# A nanobody against a YafQ family toxin

How does a binder cover exposed hydrocarbon when charged groups lie all around it? That is the problem at this largely helical site on a type II toxin-antitoxin system YafQ family toxin from Bacteroidota. Leucines sit among lysines, an arginine, glutamines and acidic residues, and any polar group that loses its water needs another partner.

Target sequence: MYRLEYTTNFKKDLKTCKKRGLELHLLQRVIDILQETGTLPNQYRPHKLSGKFEGLWECHIKSDWLLIWQQNDTELVLIMTDTGTHADLY

Starting nanobody (VHH): QVQLVETGGGLVQPGGSLRLSCTASGFTFSYYYDNWVRQAPGKGLEWLSLISGSGSRTSYADSVKGRFTISRDNAKNTLYLQMNSLQPDDTAVYFCARAEIPIPDIMIIYSDHWGQGTQVTVSS

In silico complex, binder last:
């Protein structure tokens, strides 16, 4: 099981997601799965990013709702950095 | 339509025990984290304990660790708090609350539905 950390930006993004009416328990379900083994089922389409978010991971909570995180498999740490719609993040 | 109803509060002697119950309705109970939170007279809200939707993950505030046990029965849509070794400082209204996000420093803010509370009084 991984240790979870959350950035100040992630907490700000949560507030925005709540205001948009996004169901935060769906986001938390994905985080719970990820925390267990550091992997996600293919339905969430997890992948590594390049460019703006070089070296981070991204997945899809649902159709236009993204989660971005940093993953350290040596120290077993997940750092939640961003979440929101594609427009909010890119 | 989301409802949470606490029961099991009452008067108890120092060193005594109580079990609180919280019955949930109007939502899929097993999908959400749930909390117990208390408010002592004249004080702010104090988070006590958290449990995941499946019941597999629990956490406790230092003030109650070792004395209180959170559990859930998803077949009965019921959350429990077993409270042992109660002291006068445990006197408070106890609330159950559905948590959307289990992040310690913001969790109360993201507890979106609350019960009415049940009074626990520990009298010496």
């Amino acid at each position: 099981m991984y240790r979870l950390e959350y950035t100040t930006n992630f907490k700000k993004d949560l507030k925005t997601c709540k205001k948009r009416g996004l169901e935060l328990h769906l986001l938390q379900r994905v985080i719970d799965i990820l925390q267990e083994t550091g992997t996600l089922p293919n339905q969430y389409r997890p992948h590594k990013l390049s460019g703006k978010f070089e070296g981070l991971w991204e997945c899809h909570i649902k159709s236009d709702w993204l989660l971005i995180w940093q993953q350290n498999d040596t120290e077993l740490v997940l750092i939640m950095t961003d979440t929101g719609t594609h427009a909010d993040l890119y | 339509q989301v409802q949470l109803v606490e029961t099991g509060g009452g008067l108890v002697q120092p060193g005594g025990s109580l079990r609180l119950s919280c019955t949930a309705s109007g939502f899929t109970f097993s999908y959400y984290y749930d909390n117990w939170v208390r408010q002592a007279p004249g004080k702010g809200l104090e988070w006590l304990s958290l449990i995941s939707g499946s019941g597999s993950r629990t956490s406790y505030a230092d003030s109650v660790k070792g004395r209180f046990t959170i559990s859930r029965d998803n077949a009965k849509n019921t959350l429990y708090l077993q409270m042992n070794s109660l002291q006068p400082d445990d006197t408070a209204v106890y609330f159950c609350a559905r948590a959307e996000i289990p992040i310690p420093d913001i969790m109360i803010i993201y507890s979106d539905h609350w019960g009415q509370g049940t009074q626990v009084t520990v009298s010496s």

All structures and outcomes here are computed rather than measured, with each effect drawn from a comparison of predicted interfaces. Residues are numbered sequentially along each chain, with no antibody numbering scheme. Each step mutates the baseline, meaning the best nanobody so far.

## CDR3 and the leucine and lysine patch

How should the S30D, Y110L variant rank against the baseline in predicted binding? Below it.

In CDR3, Y110 lies against the target's L14, K18 and L24 and hydrogen-bonds to the backbone of K15. Leucine only grazes K18. Binder E100 and I101 gain contacts, while Y32 loses its hydrogen bond to target H25. Position 30 in CDR1 has no stable contact in either form, so the lost tyrosine is the likelier cause.

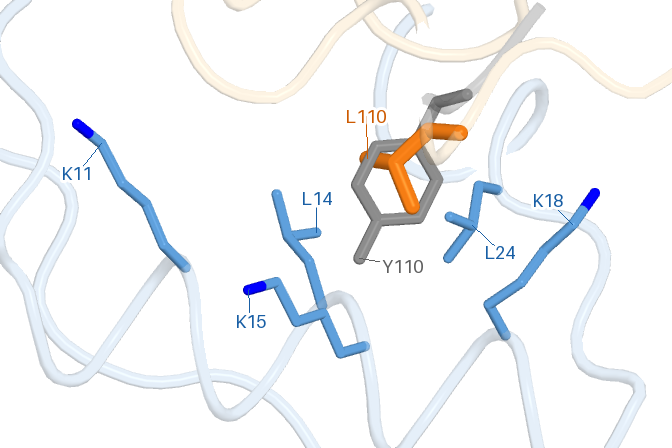
Y110L beside target K11, L14, K15, K18 and L24, with the old side chain gray, the new one orange and target residues blue. Dashes in these pictures mark polar contacts in a single prediction; the text goes by what most predictions agree on, which may be fewer bonds.

Is any binding benefit expected from T58I with Y110L? None. The pair is a liability, and the starting design remains the baseline.

Position 58 in CDR2 does not engage the target before or after. This time L110 rests on target L14, K15 and K18, and binder D112 gains a salt bridge to K18. Leucine still misses target L24 and the backbone hydrogen bond, which suggests that a short, branched side chain is a poor substitute for the ring.

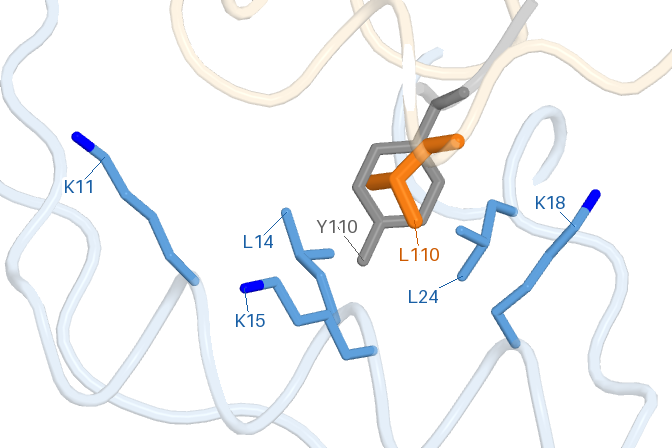
Y110L among target K11, L14, K15, K18 and L24.

## CDR1 and the helix it faces

Does Y31D with I109E improve predicted binding? Yes, and both mutations enter the baseline.

In CDR1, Y31 leans on target R29, whereas aspartate forms a salt bridge with it. Position 109 in CDR3 has no lasting contact either way. A small acid plausibly suits the positively charged arginine better than a bulky ring does, though the gain could come from the new charge, the removal of the ring or an indirect effect of E109.

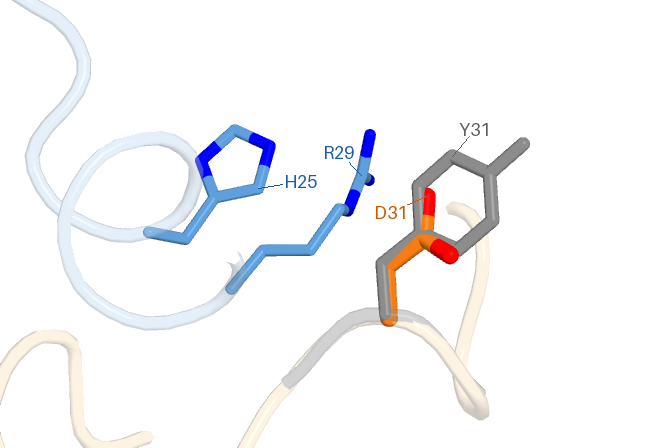
Y31D beside target H25 and R29.

Where does the Y32K, P102L variant rank in modelled binding? Far below the baseline.

Binder Y32 both packs against and hydrogen-bonds to target H25, and lysine keeps only the packing. In CDR3, L102 retains contact with target Q28 and adds a hydrogen bond through its own backbone, while neighboring I101 shifts from target L24 to L27 and Q28. The lost bond to H25 or the CDR3 rearrangement may be responsible, but the two are not separated.

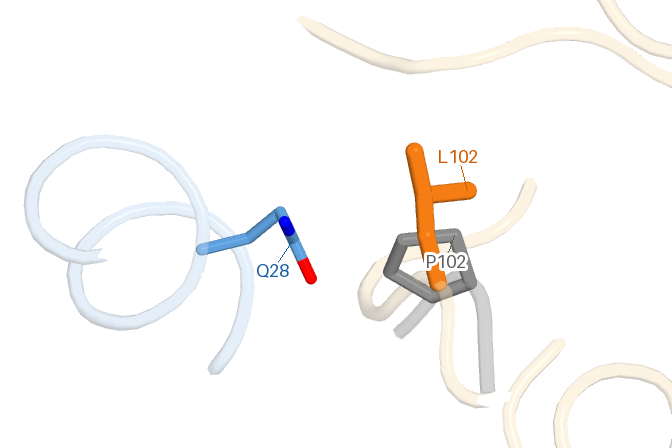
P102L beside target Q28.

Is there any predicted benefit from D31Y with Y110L? None. Together they are a large liability.

The restored Y31 hardly reaches target R29, and the salt bridge is gone. L110 again gives up target L24 and the bond to the K15 backbone. Binder Y33 and R57 also lose contacts with target D32, although E100 gains some nearby. The drop exceeds those of the earlier Y110L variants, consistent with tyrosine at 31 carrying its own cost.

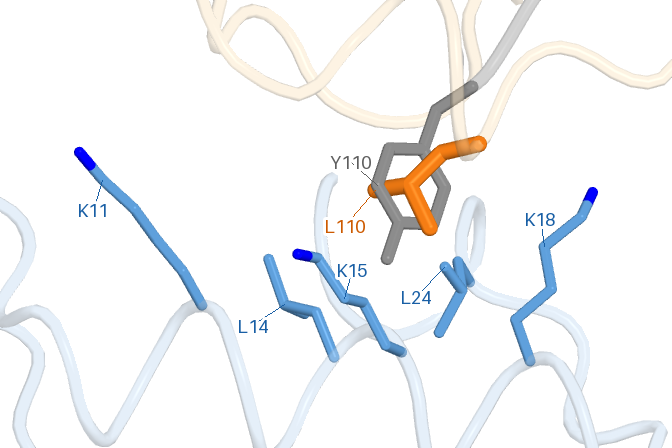
Y110L facing target K11, L14, K15, K18 and L24.

## CDR2 and the acidic edge

Do R57S, P102N and D105W improve computed binding? No, they make it much worse.

R57 in CDR2 forms salt bridges with target D32 and E36, lies against D32, and hydrogen-bonds to its backbone and to Q35. Serine, short and uncharged, keeps none of this. In CDR3, W105 trades a salt bridge with target K11 for packing against Y6 and K11, and N102 adds a backbone bond to target Q28. Losing the arginine network is a likely cause, though the other mutations may contribute.

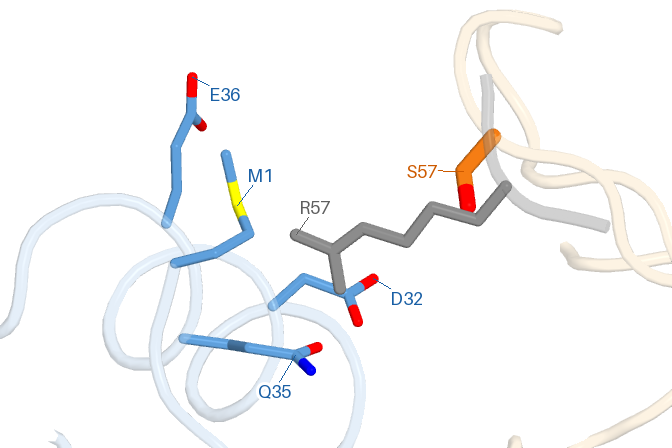
R57S near target M1, D32, Q35 and E36.

## Along the CDR3 loop

How should Y110Q with D112W rank in predicted binding? Far below the baseline.

In the baseline, Y110 spans target L14, K18 and L24, while binder D112 just brushes K18. The variant cannot be placed reliably on the target, so its contacts offer no explanation. On chemical grounds, glutamine lacks the broad face of a ring, and tryptophan may be hard to accommodate at 112.

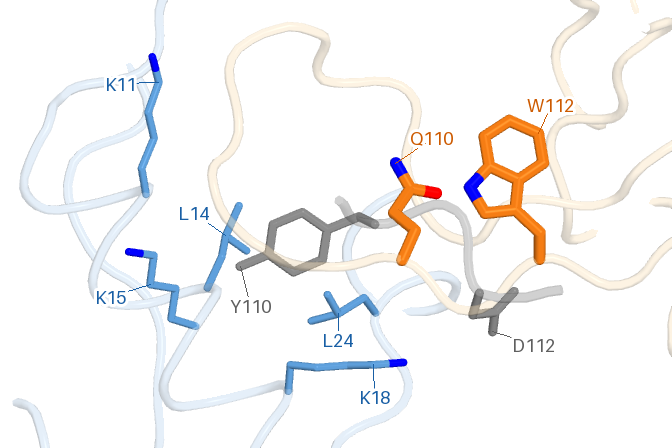
Y110Q and D112W with target K11, L14, K15, K18 and L24.

Is any benefit to binding expected from I101L, I103F and Y110S? None. The combination is a severe liability.

Binder I101 normally sits against target L14 and L24, and I103 against target Y6. Reshaping both while shrinking Y110 to serine may disrupt much of the nonpolar surface of CDR3. The modelled complex is too uncertain to confirm this.

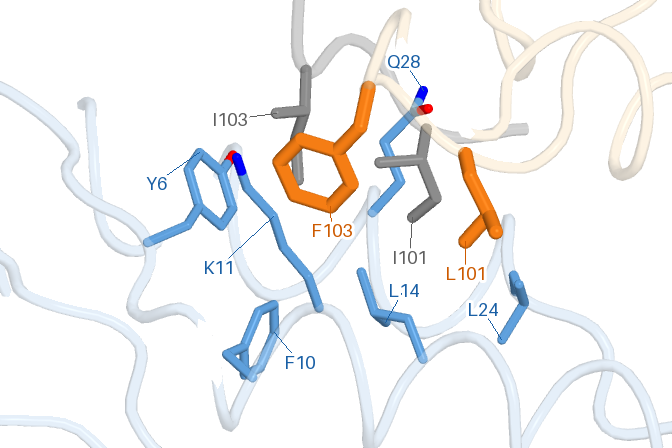
I103F and I101L with target Y6, F10, K11, L14, L24 and Q28.

Does M107A with Y110S improve predicted binding? No, it makes it far worse.

Again, no dependable binding arrangement emerges. Binder M107 has no persistent target contact to lose, so suspicion falls on serine being too small to cover the patch beneath Y110. A role for methionine in supporting the loop cannot be excluded.

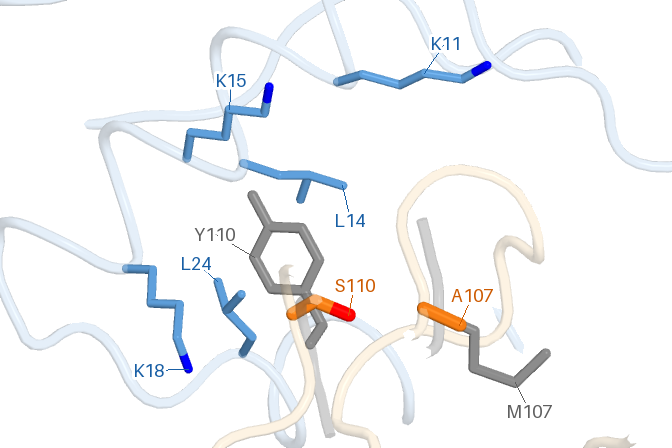
Y110S and M107A with target K11, L14, K15, K18 and L24.

Where does the D34M, T58I, P102S variant rank in computed binding? Above the baseline, which it replaces.

Proline only rests against target Q28, whereas S102 hydrogen-bonds to it through both backbone and side chain. Binder I103 picks up target F10, and I101 lets go of target L14. Neither M34 in CDR1 nor I58 makes a stable contact. A polar residue at 102 plausibly suits the glutamine, but indirect effects of the other mutations may matter, and the backbone bond also appears in the lower-ranked L102 and N102 variants.

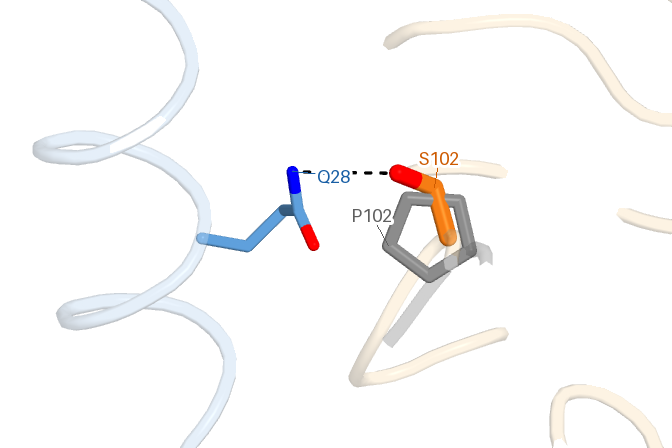
P102S beside target Q28.

Is there any modelled binding benefit from I101Q, S102Y and I103W? None. They are a major liability.

In the baseline, these positions meet target L24, Q28, and the Y6 and F10 rings, respectively. The mutations put a polar amide opposite a leucine and large rings side by side. Mismatch and crowding are reasonable guesses, but the variant's placement is too doubtful to yield contacts.

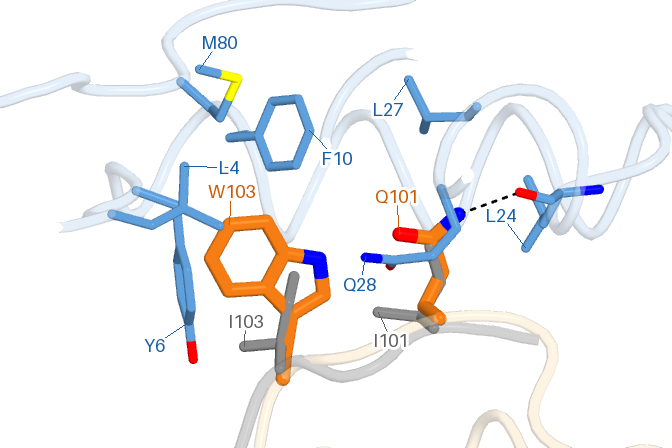
I103W and I101Q with target residues including Y6, F10, L24, L27 and Q28.

## Aromatic and polar contacts across the site

Do Y32H, Y33K and D105S improve predicted binding? No, they weaken it greatly.

Binder H32 stays against target H25 but loses the hydrogen bond. Y33 covers target Q28 and D32 and hydrogen-bonds to the latter, whereas lysine offers only a salt bridge to D32. S105 replaces the salt bridge to target K11 with a hydrogen bond. Each position keeps a partner, so the result suggests that the particular fit of the CDR1 tyrosines matters, though neither is tested alone.

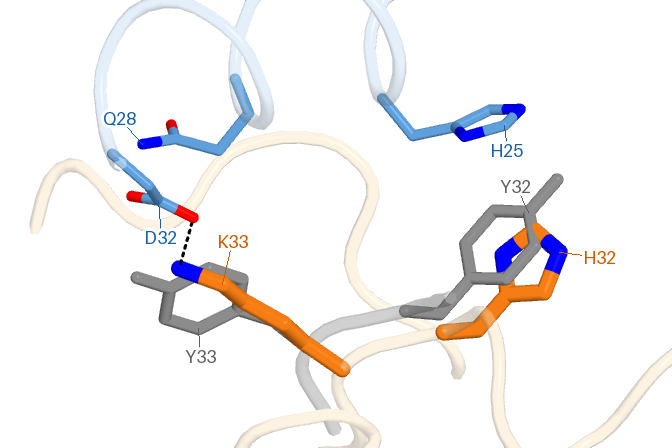
Y33K and Y32H beside target H25, Q28 and D32.

How should R57N with Y110F rank in expected binding? Below the baseline.

Phenylalanine loses the bond to the target's K15 backbone but covers L14, K15, K18 and L24, and binder E109 gains a salt bridge to K15. Asparagine at 57 abandons target D32 and Q35 and only skims M1. With the ring at 110 still well seated, the missing arginine is the more probable cause.

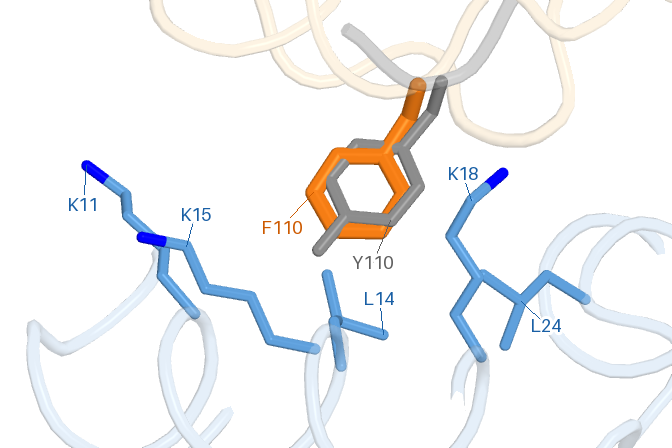
Y110F among target K11, L14, K15, K18 and L24.

Is any binding benefit predicted from I106L with Y110H? Little benefit and little harm, so the baseline stays.

L106 settles against target K11, which isoleucine scarcely reaches. H110 contacts target L14 in place of K15, K18 and L24. Binder I101 gains target L14 and L27, while D105 loses its salt bridge and S102 its side-chain bond. These changes may offset one another, and it appears that another ring can serve at 110 in this setting.

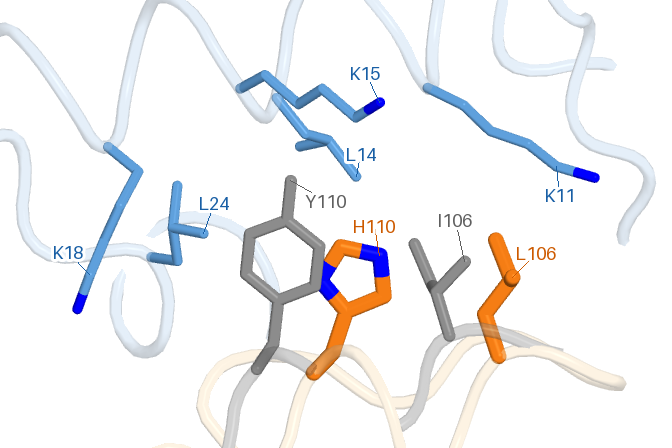
Y110H and I106L beside target K11, L14, K15, K18 and L24.

Does S102Q with S111L improve predicted binding? Yes, and both are carried forward.

Q102 keeps the backbone bond to target Q28 but not the side-chain one, and position 111 has no stable contact either way. Binder E100 gains a backbone-to-backbone bond with target H25, and I101 adds target L27 and Q28. Against that, I103 leaves target F10, D105 loses its salt bridge to target K11, and Y110 loses its hydrogen bond. The loop may sit better overall, but similar gains occur in variants that do not improve, so the contacts do not fully explain this result.

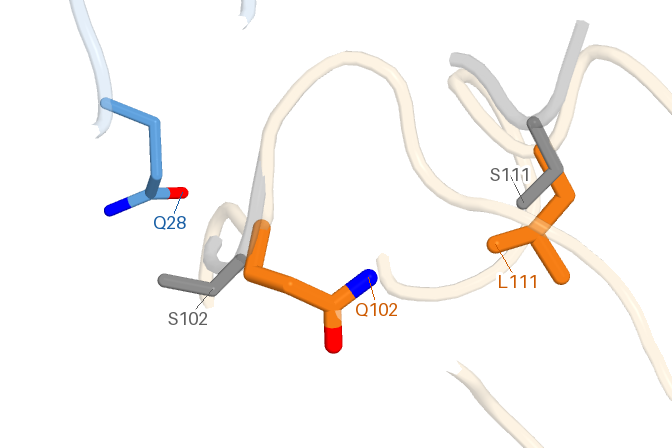
S102Q and S111L with target Q28.

Where does the D31G, R57K variant rank in modelled binding? About level with the baseline, which is retained.

Glycine gives up the salt bridge to target R29. Lysine keeps the hydrogen bond to target Q35 and forms a salt bridge with D32 in place of E36. A long cation at 57 therefore seems adequate. The salt bridge at 31 may be dispensable unless lysine is masking its loss, so the earlier gain with Y31D may owe something to removing tyrosine.

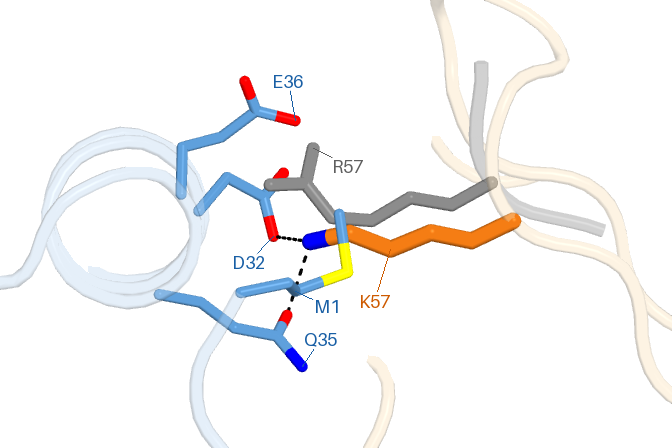
R57K near target M1, D32, Q35 and E36.

## The whole interface

The best design carries Y31D, D34M, T58I, P102Q, I109E and S111L. Its predicted binding ranks far above that of the start, and its interface is modelled with confidence.

Final sequence: QVQLVETGGGLVQPGGSLRLSCTASGFTFSDYYMNWVRQAPGKGLEWLSLISGSGSRISYADSVKGRFTISRDNAKNTLYLQMNSLQPDDTAVYFCARAEIQIPDIMIEYLDHWGQGTQVTVSS

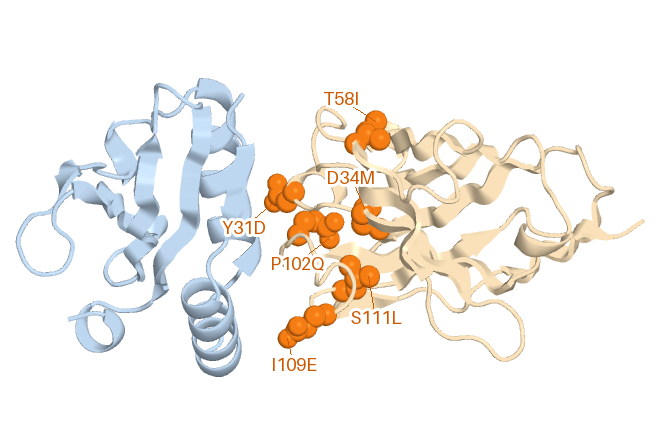
The final complex, with the target pale blue, the binder pale orange and side chains that differ from the start as orange spheres.

Because the mutations come in groups, the preference at each position is an inference. In CDR3, the predictions favor an aromatic ring at 110 over target L14, K18 and L24. They also favor keeping I101 against target L24, L27 and Q28, and I103 against target Y6 and L14. Alongside these, binder P104 rests on target Y6, and E100 pairs with target K18. At 102, the favored designs carry serine or glutamine, with a backbone bond to target Q28.

In the other loops, the predictions favor tyrosines at 32 and 33, which combine packing with hydrogen bonds to target H25 and D32. Position 57 calls for arginine or lysine at the target's acidic edge. Position 31 suits a small residue, with aspartate able to pair with target R29.

The predictions argue against leucine, serine or glutamine at 110, short neutral residues at 57 and tyrosine at 31. They also disfavor replacing Y32 and Y33 or changing I101 and I103 together, even where a replacement could offer a new contact.